Student: The site has an exposed aspartate on a loop, beside a patch of leucine, proline and valine. It belongs to a lipoprotein antigen from Erythrobacteraceae.

The target sequence is MNMRFVAPLACAAALLSACSSADEPAEEAAPETPAPVLTNSPTPIAAPDGSPLAPGSWSINESASGASATFGQADTDPLVNITCNRESNGLTLSINTPKLGSQAWVIEAGGTAARLDTMSNGEVVPYQVAAIALDAPVFGGFVQPGGTIEMTGPAGEVIRLPTAPGIRRVFEACA

The starting minibinder is SGLSDEDARDFYIFLYEKFGEDADPGQMRTAMKKYLKSGDDSDFKKIGILSIKPLKEYLKEFKKLKEKEEKEEEEEQ

The predicted pose of the binder on its target:
């Protein structure tokens, strides 16, 4: 049975020539804007050997006070954070585990390994934090495309992250 | 809510030990910070760790555990 439905009268579009072409200009960029955070077009789900990677992606932030690379899921605190403080010229690596006191972590990347001696920080919900030095070869592996960073904690915890060339900006801020 | 900084840290470690292998650490930490600031446990609900028990029941379990540890220390003296 055909139903006769009276279509409501749509008001005629009187705005044919009022199409707004005033696009907001791009924000005035700082000097030769660093590429927008492109630290991860598609983050691999697994390392080349098939082991699972931690969920999330790298984000790189730069400012007058320094630079940071944060790995984690959107809208959450990072799983891993690498920070350059330009004032102190200090680089730190933070791991999101609420263990207290000092720990020894083994970091592997780019075919090399190093130990990081970490300590819980003084936050109520703490991180494990280590000062890092760029003369260790393992950090060159962090910026090689298509690689894996593996962090092993003292209880056998394993965090696997993709490498990110954009981390180089954080290292260079404190070089 | 209303926990001392030390009790808040110990309560977070308690939750992390229960759920840390099943929940993202960033989500857990974000949820705890929100809860400590405002009493709002909604981010813990989003993670799904409150599906069996509400957060206040985990807090009760935590406090009972701390009382038991204190009692055992007194008996060992």

How do they meet?

Tutor: That aspartate is target Asp77, and it faces the binder's second helix, while the first helix covers the greasy patch. Every structure and binding verdict here comes from computation, not measurement.

Student: Each replacement goes into the binder that is best so far, our reference. In p.Tyr12Phe + p.Gly26Thr, the tyrosine rests on target Pro98 and Val125, and the glycine grazes Thr76, Asp77 and Asn96. Should this mutant bind worse?

Tutor: Yes, it is predicted to bind far worse, and no reliable placement emerges. Threonine may crowd a spot suited to glycine, or the tyrosine hydroxyl may matter.

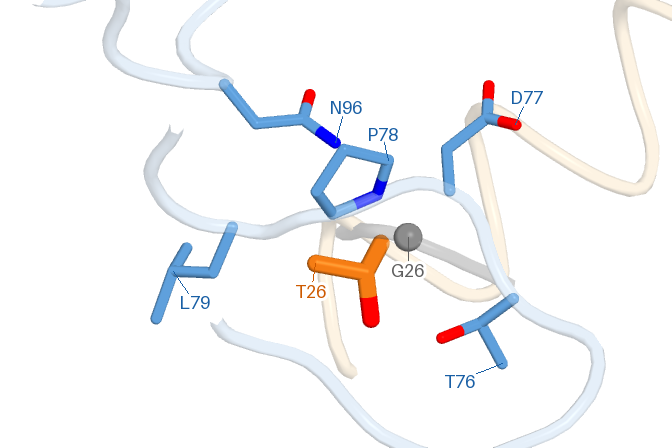
Binder p.Gly26Thr near target Thr76, Asp77 and Asn96, with the old side chain gray, the new one orange and target residues blue. Throughout, dashed lines are the polar contacts of just the one model drawn; some don't hold up in repeat predictions, and the text doesn't count them.

Student: Does p.Asp5Asn + p.Tyr16Asp + p.Pro25Ser + p.Arg29Phe sacrifice strength? On the target, Asp5 touches Val124, Tyr16 touches Pro98, and Pro25 touches Leu79 and Asn96. Arg29 lies against Val125 and Tyr127, hydrogen-bonds to the Val125 backbone, and forms salt bridges with Asp77 and Glu123.

Tutor: Yes, predicted strength falls sharply, and the binder sits differently. Asn5 meets target Gly156 and Val158, Phe29 meets Glu108, Asp16 skims Arg115, and Ser25 has no lasting partner. Losing the salt bridges may help dislodge it.

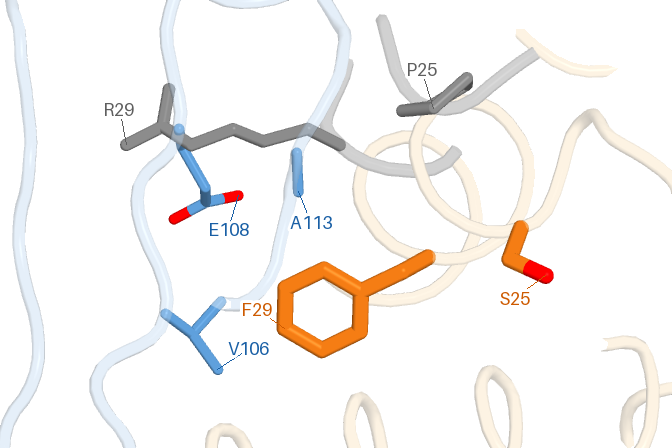
Binder p.Arg29Phe + p.Pro25Ser with target Val106, Glu108 and Ala113, the old binder laid onto the new pose.

Student: What does p.Arg29Leu + p.Leu36Ala do? It replaces that bridging arginine and a leucine that brushes target Val124 and Val125.

Tutor: Negative, and strongly so in the prediction, which leaves the placement uncertain. Leucine cannot pair with the target's acids, and alanine offers the valines less cover. Either could contribute.

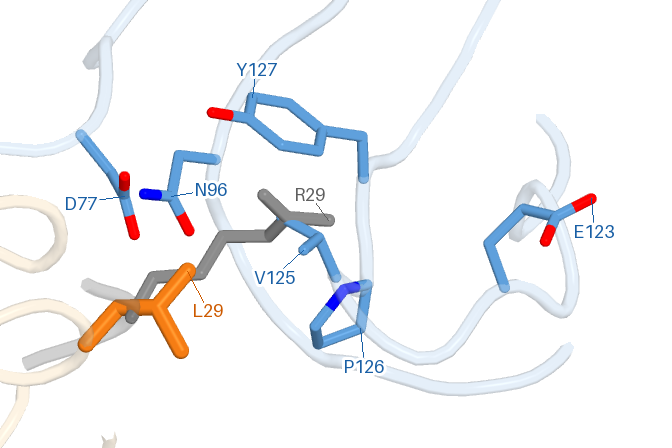
Binder p.Arg29Leu near target Asp77, Glu123, Val125 and Tyr127.

Student: Should p.Ile13Leu + p.Tyr16Ile + p.Pro25Arg + p.Thr30Ala bind worse? Ile13 touches target Pro98 and Leu100, Tyr16 touches Pro98, Pro25 touches Leu79 and Asn96, and Thr30 hydrogen-bonds to Asp77 and its backbone.

Tutor: Yes, much worse by prediction. Arg25 keeps proline's partners and bonds to the target's Asn96 backbone, and binder Lys33 gains Val125. But Leu13 loses Leu100, Ile16 hardly reaches Pro98, and Ala30 gives up the bonds to Asp77. Those losses probably outweigh the gains.

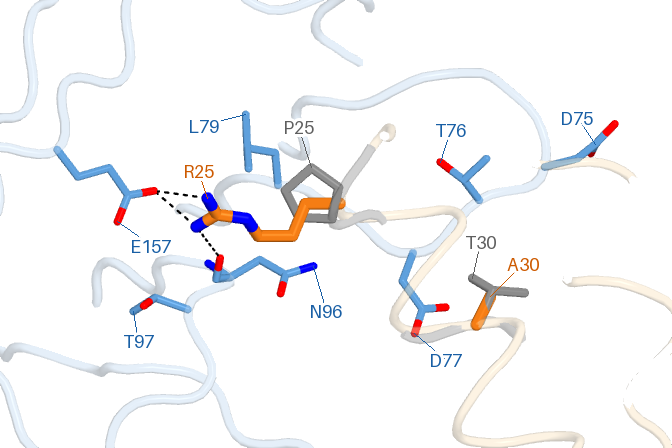
Binder p.Pro25Arg + p.Thr30Ala beside target Asp77, Leu79 and Asn96.

Student: Does p.Asp5Trp + p.Arg9His + p.Thr30Tyr + p.Lys63Arg sacrifice strength? Asp5 touches target Val124, Arg9 touches Leu100, Val124 and Pro126, Thr30 bonds to Asp77, and Lys63 has no steady partner.

Tutor: No, predicted strength improves, and this becomes the reference. Trp5 spreads over target Leu100, Glu123 and Val124. His9 fits against Leu100 and Pro126 and hydrogen-bonds to the Val124 backbone. Tyr30 leans on Asp77, while Arg63 stays clear. Binder Gly26 gains a backbone-to-backbone bond with Asp77 and Leu36 settles on Val124, though Ile13 loses Leu100. Rings plausibly suit these exposed loops, but no single replacement can take the credit.

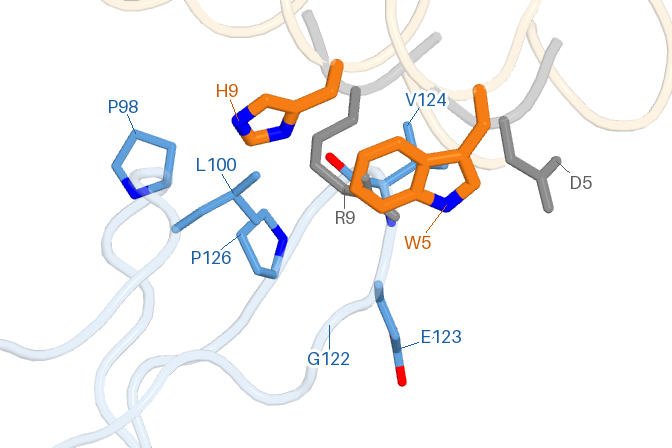
Binder p.Arg9His + p.Asp5Trp against target Leu100, Glu123, Val124 and Pro126.

Student: What is the effect of p.Gly2Asp + p.His9Arg + p.Tyr30Thr + p.Ile47Leu? His9 and Tyr30 hold the contacts just described, while Gly2 and Ile47 lie off the interface.

Tutor: Negative, with a large predicted loss. Thr30 regains its bonds to target Asp77, but Arg9 lacks the bond to Val124, and Gly26 loses its own to Asp77. Trp5 trades Leu100 for Gly122. Asp2 and Leu47 find no partner, so I suspect the reversions.

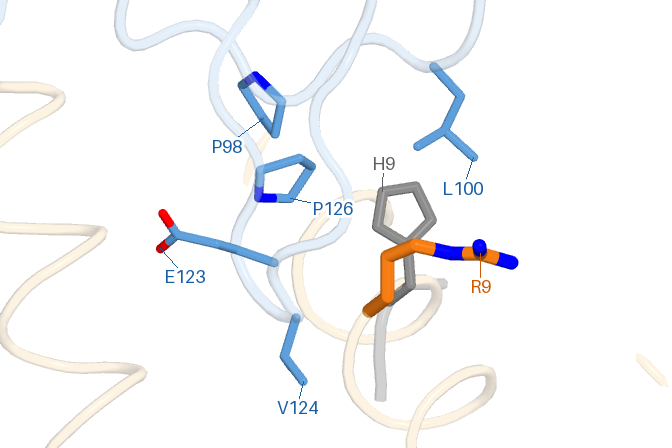
Binder p.His9Arg near target Leu100, Val124 and Pro126.

Student: Should p.Asp24Tyr + p.Leu36Val bind worse? Asp24, in the loop before the second helix, hydrogen-bonds to target Gln73, and Leu36 rests on Val124.

Tutor: Yes, it is expected to be far worse, with no trustworthy arrangement. Tyrosine may be too bulky to preserve that bond, while valine is shorter than leucine and less comfortable in a helix.

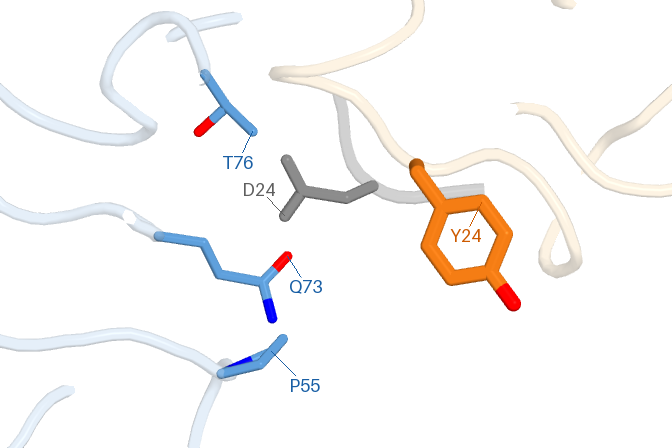
Binder p.Asp24Tyr near target Pro55, Gln73 and Thr76.

Student: Does p.Ala8Gln + p.Tyr12Met + p.Pro25Phe + p.Arg29Asp sacrifice strength? Ala8 skims target Val124, Tyr12 covers Pro98 and Val125, Pro25 touches Leu79, and Arg29 bridges the acids.

Tutor: Yes, the predicted sacrifice is large, and the docking is uncertain. Aspartate facing target Asp77 and Glu123 would turn attraction into repulsion, though the other replacements may also hurt.

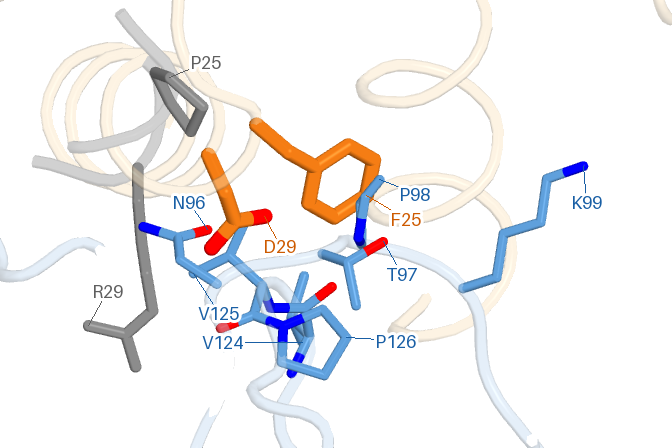
Binder p.Arg29Asp + p.Pro25Phe laid onto the earlier pose, near target Asn96, Pro98 and Val125.

Student: What about p.His9Gln + p.Arg29Lys + p.Tyr30Trp + p.Lys33Arg? His9 bonds to target Val124, Arg29 bridges the acids, Tyr30 leans on Asp77, and Lys33 pairs with Asp77 while touching Val125.

Tutor: Negative, heavily so as modelled, without a dependable pose. The positive charges survive, so charge alone seems insufficient. Lysine lacks arginine's flat, branched tip, which can bond in several directions, but the other replacements cloud that explanation.

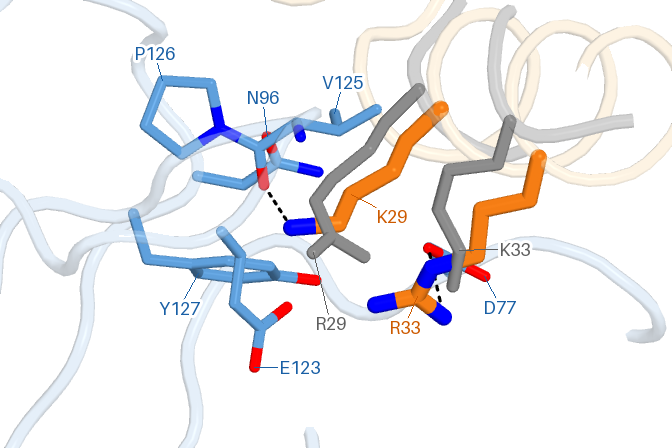
Binder p.Arg29Lys + p.Lys33Arg near target Asp77, Glu123 and Val125.

Student: Should p.Ile13Leu + p.Leu36Val bind worse? Ile13 sits on target Pro98, and Leu36 on Val124.

Tutor: Yes, far worse in the prediction, with no convincing placement. Both positions stay hydrophobic, so side-chain shape may matter. Each replacement has also appeared in another losing mutant, so I cannot separate them.

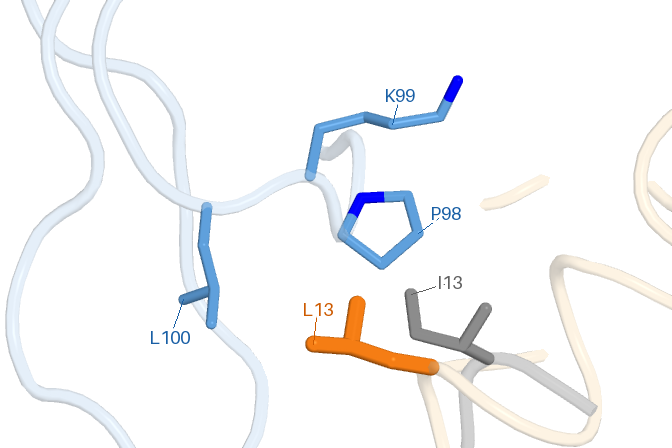
Binder p.Ile13Leu beside target Pro98, Lys99 and Leu100.

Student: Does p.Tyr12Trp + p.Arg29Phe + p.Tyr30Leu + p.Leu36Val sacrifice strength? On the target, Tyr12 covers Pro98 and Val125, Arg29 bridges the acids, Tyr30 meets Asp77, and Leu36 meets Val124.

Tutor: Yes, computed strength drops steeply, and no clear pose remains. Phenylalanine cannot form salt bridges, and tryptophan may overfill the tyrosine's space.

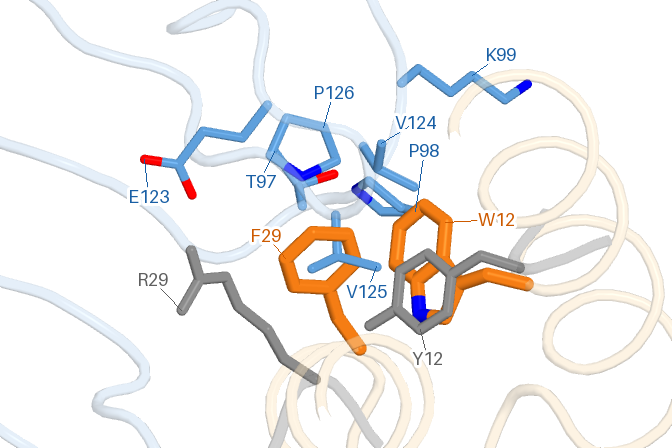
Binder p.Arg29Phe + p.Tyr12Trp laid onto the earlier pose, near target Pro98, Glu123 and Val125.

Student: What is the effect of p.Tyr12Lys + p.Gln27Met + p.Lys33Leu + p.Leu36Phe? Tyr12 and Leu36 cover the greasy patch, Gln27 touches target Thr76, and Lys33 pairs with Asp77.

Tutor: Negative, by a wide predicted margin, and the placement is unresolved. Binder Arg29 remains, so it appears insufficient alone. Putting a charge on the greasy patch while removing a partner for target Asp77 probably suits neither region.

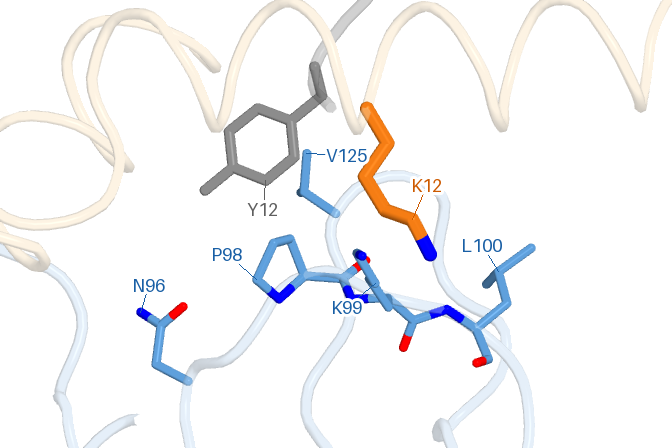
Binder p.Tyr12Lys laid onto the earlier pose, near target Pro98, Leu100 and Val125.

Student: Should p.Phe19Leu + p.Ile47Leu bind worse? These lie in the first and third helices, neither in steady contact with the target.

Tutor: No, it is predicted to bind better, so it is the new reference. Neither leucine reaches the target. Elsewhere, binder Tyr12 gains target Pro126, Arg29 gains Asn96, and Tyr30 gains Thr76 as Gln27 slips from it. The helices may settle differently, but the contacts do not establish why.

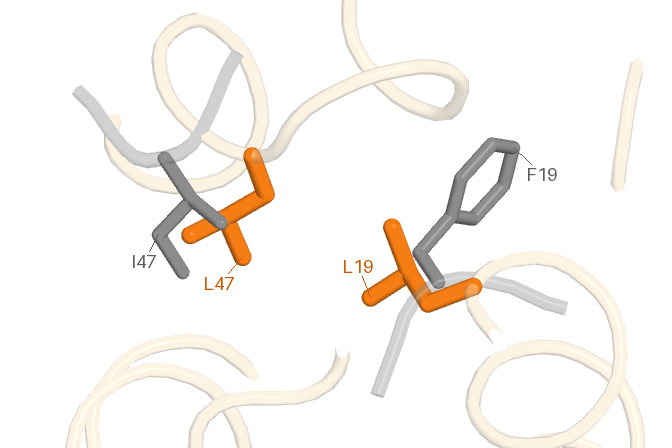
Binder p.Phe19Leu + p.Ile47Leu, with no target residue close enough to draw.

Student: Does p.Ser4Asn + p.Gln27Lys + p.Asp43Leu + p.Ser51Pro sacrifice strength? Gln27 just brushes target Thr76, and the others have no regular partner.

Tutor: No, predicted strength improves, and these replacements join the reference. Lys27 only grazes target Gln73 and Thr76, and the rest stay away, so contacts explain little. A more positive binder might suit this acidic site, or proline might stiffen its loop.

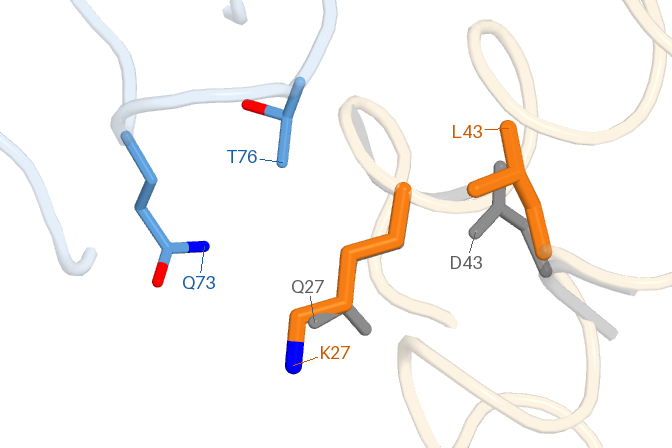
Binder p.Gln27Lys + p.Asp43Leu, with target Gln73 and Thr76.

Student: What does p.His9Arg + p.Tyr30Thr do? His9 touches target Leu100 and Pro126 and bonds to the Val124 backbone. Tyr30 now lies along Asp75, Thr76 and Asp77.

Tutor: Negative, with a large predicted drop. Arg9 touches target Leu100 and Val124 without the backbone bond, and Thr30 bonds to Asp77 but covers less of its loop. Binder Trp5 again loses Leu100. Ile13 regains Leu100 and Arg29 bonds to Tyr127, evidently without compensating. This isolates the histidine and tyrosine as a valuable pair, though not individually.

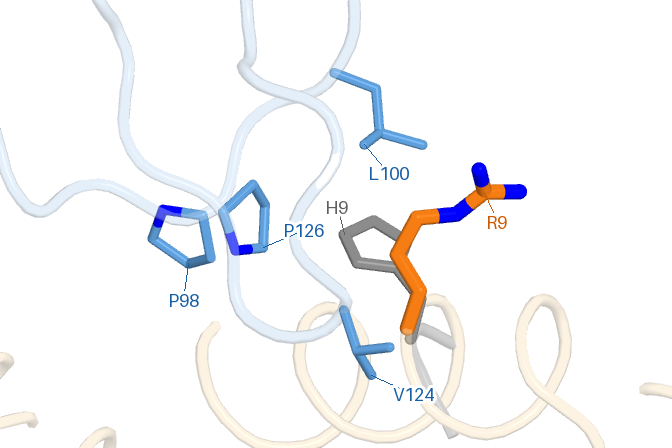
Binder p.His9Arg against target Leu100, Val124 and Pro126.

Student: Should p.His9Arg + p.Gly26Arg + p.Arg29Lys + p.Tyr30Ser bind worse? His9 and Tyr30 sit as before, Gly26 bonds backbone to backbone with target Asp77, and Arg29 bridges the acids.

Tutor: Yes, it is expected to be far worse, with no credible pose. It removes the useful pair, and arginine probably obstructs the close approach that glycine allows.

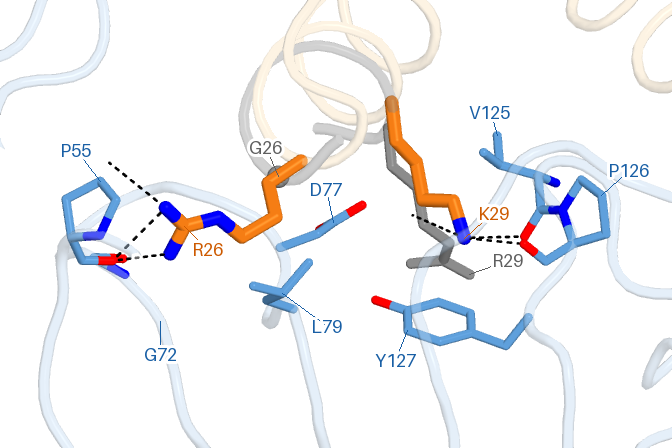
Binder p.Arg29Lys + p.Gly26Arg near target Asp77, Leu79, Val125 and Tyr127.

Student: Which design is best overall?

Tutor: The current reference, carrying p.Ser4Asn + p.Asp5Trp + p.Arg9His + p.Phe19Leu + p.Gln27Lys + p.Thr30Tyr + p.Asp43Leu + p.Ile47Leu + p.Ser51Pro + p.Lys63Arg. It is predicted to bind far better than the start, with a confidently modelled interface.

Its sequence is SGLNWEDAHDFYIFLYEKLGEDADPGKMRYAMKKYLKSGDDSLFKKLGILPIKPLKEYLKEFRKLKEKEEKEEEEEQ

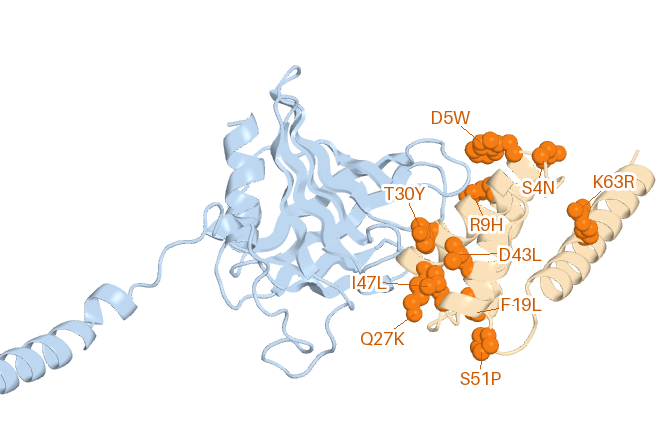
The whole final complex, with the target pale blue, the binder pale orange and side chains that differ from the start as orange spheres.

Student: What does this target want from a binder?

Tutor: The predictions favor rings and hydrophobic side chains over target Pro98, Leu100 and Val124 through Pro126. Binder Trp5, Tyr12, Ile13, Tyr16, Met32 and Leu36 supply that cover, with His9 adding a hydrogen bond to the target backbone.

Around target Asp77, they favor binder Arg29 reaching across to Glu123, Lys33 as another positive partner, Tyr30 along the loop, and tiny Gly26 letting the backbones meet. Beside these, binder Asp24 bonds to target Gln73 and Pro25 rests on Leu79.

They disfavor replacing binder Arg29 or Tyr12, enlarging Gly26, shortening Leu36, or reverting His9 and Tyr30 together. Since every mutant combines replacements, the warnings about individual positions remain inferences. Even conservative swaps at the interface deserve caution, while the later predicted gains come from its edge and beyond.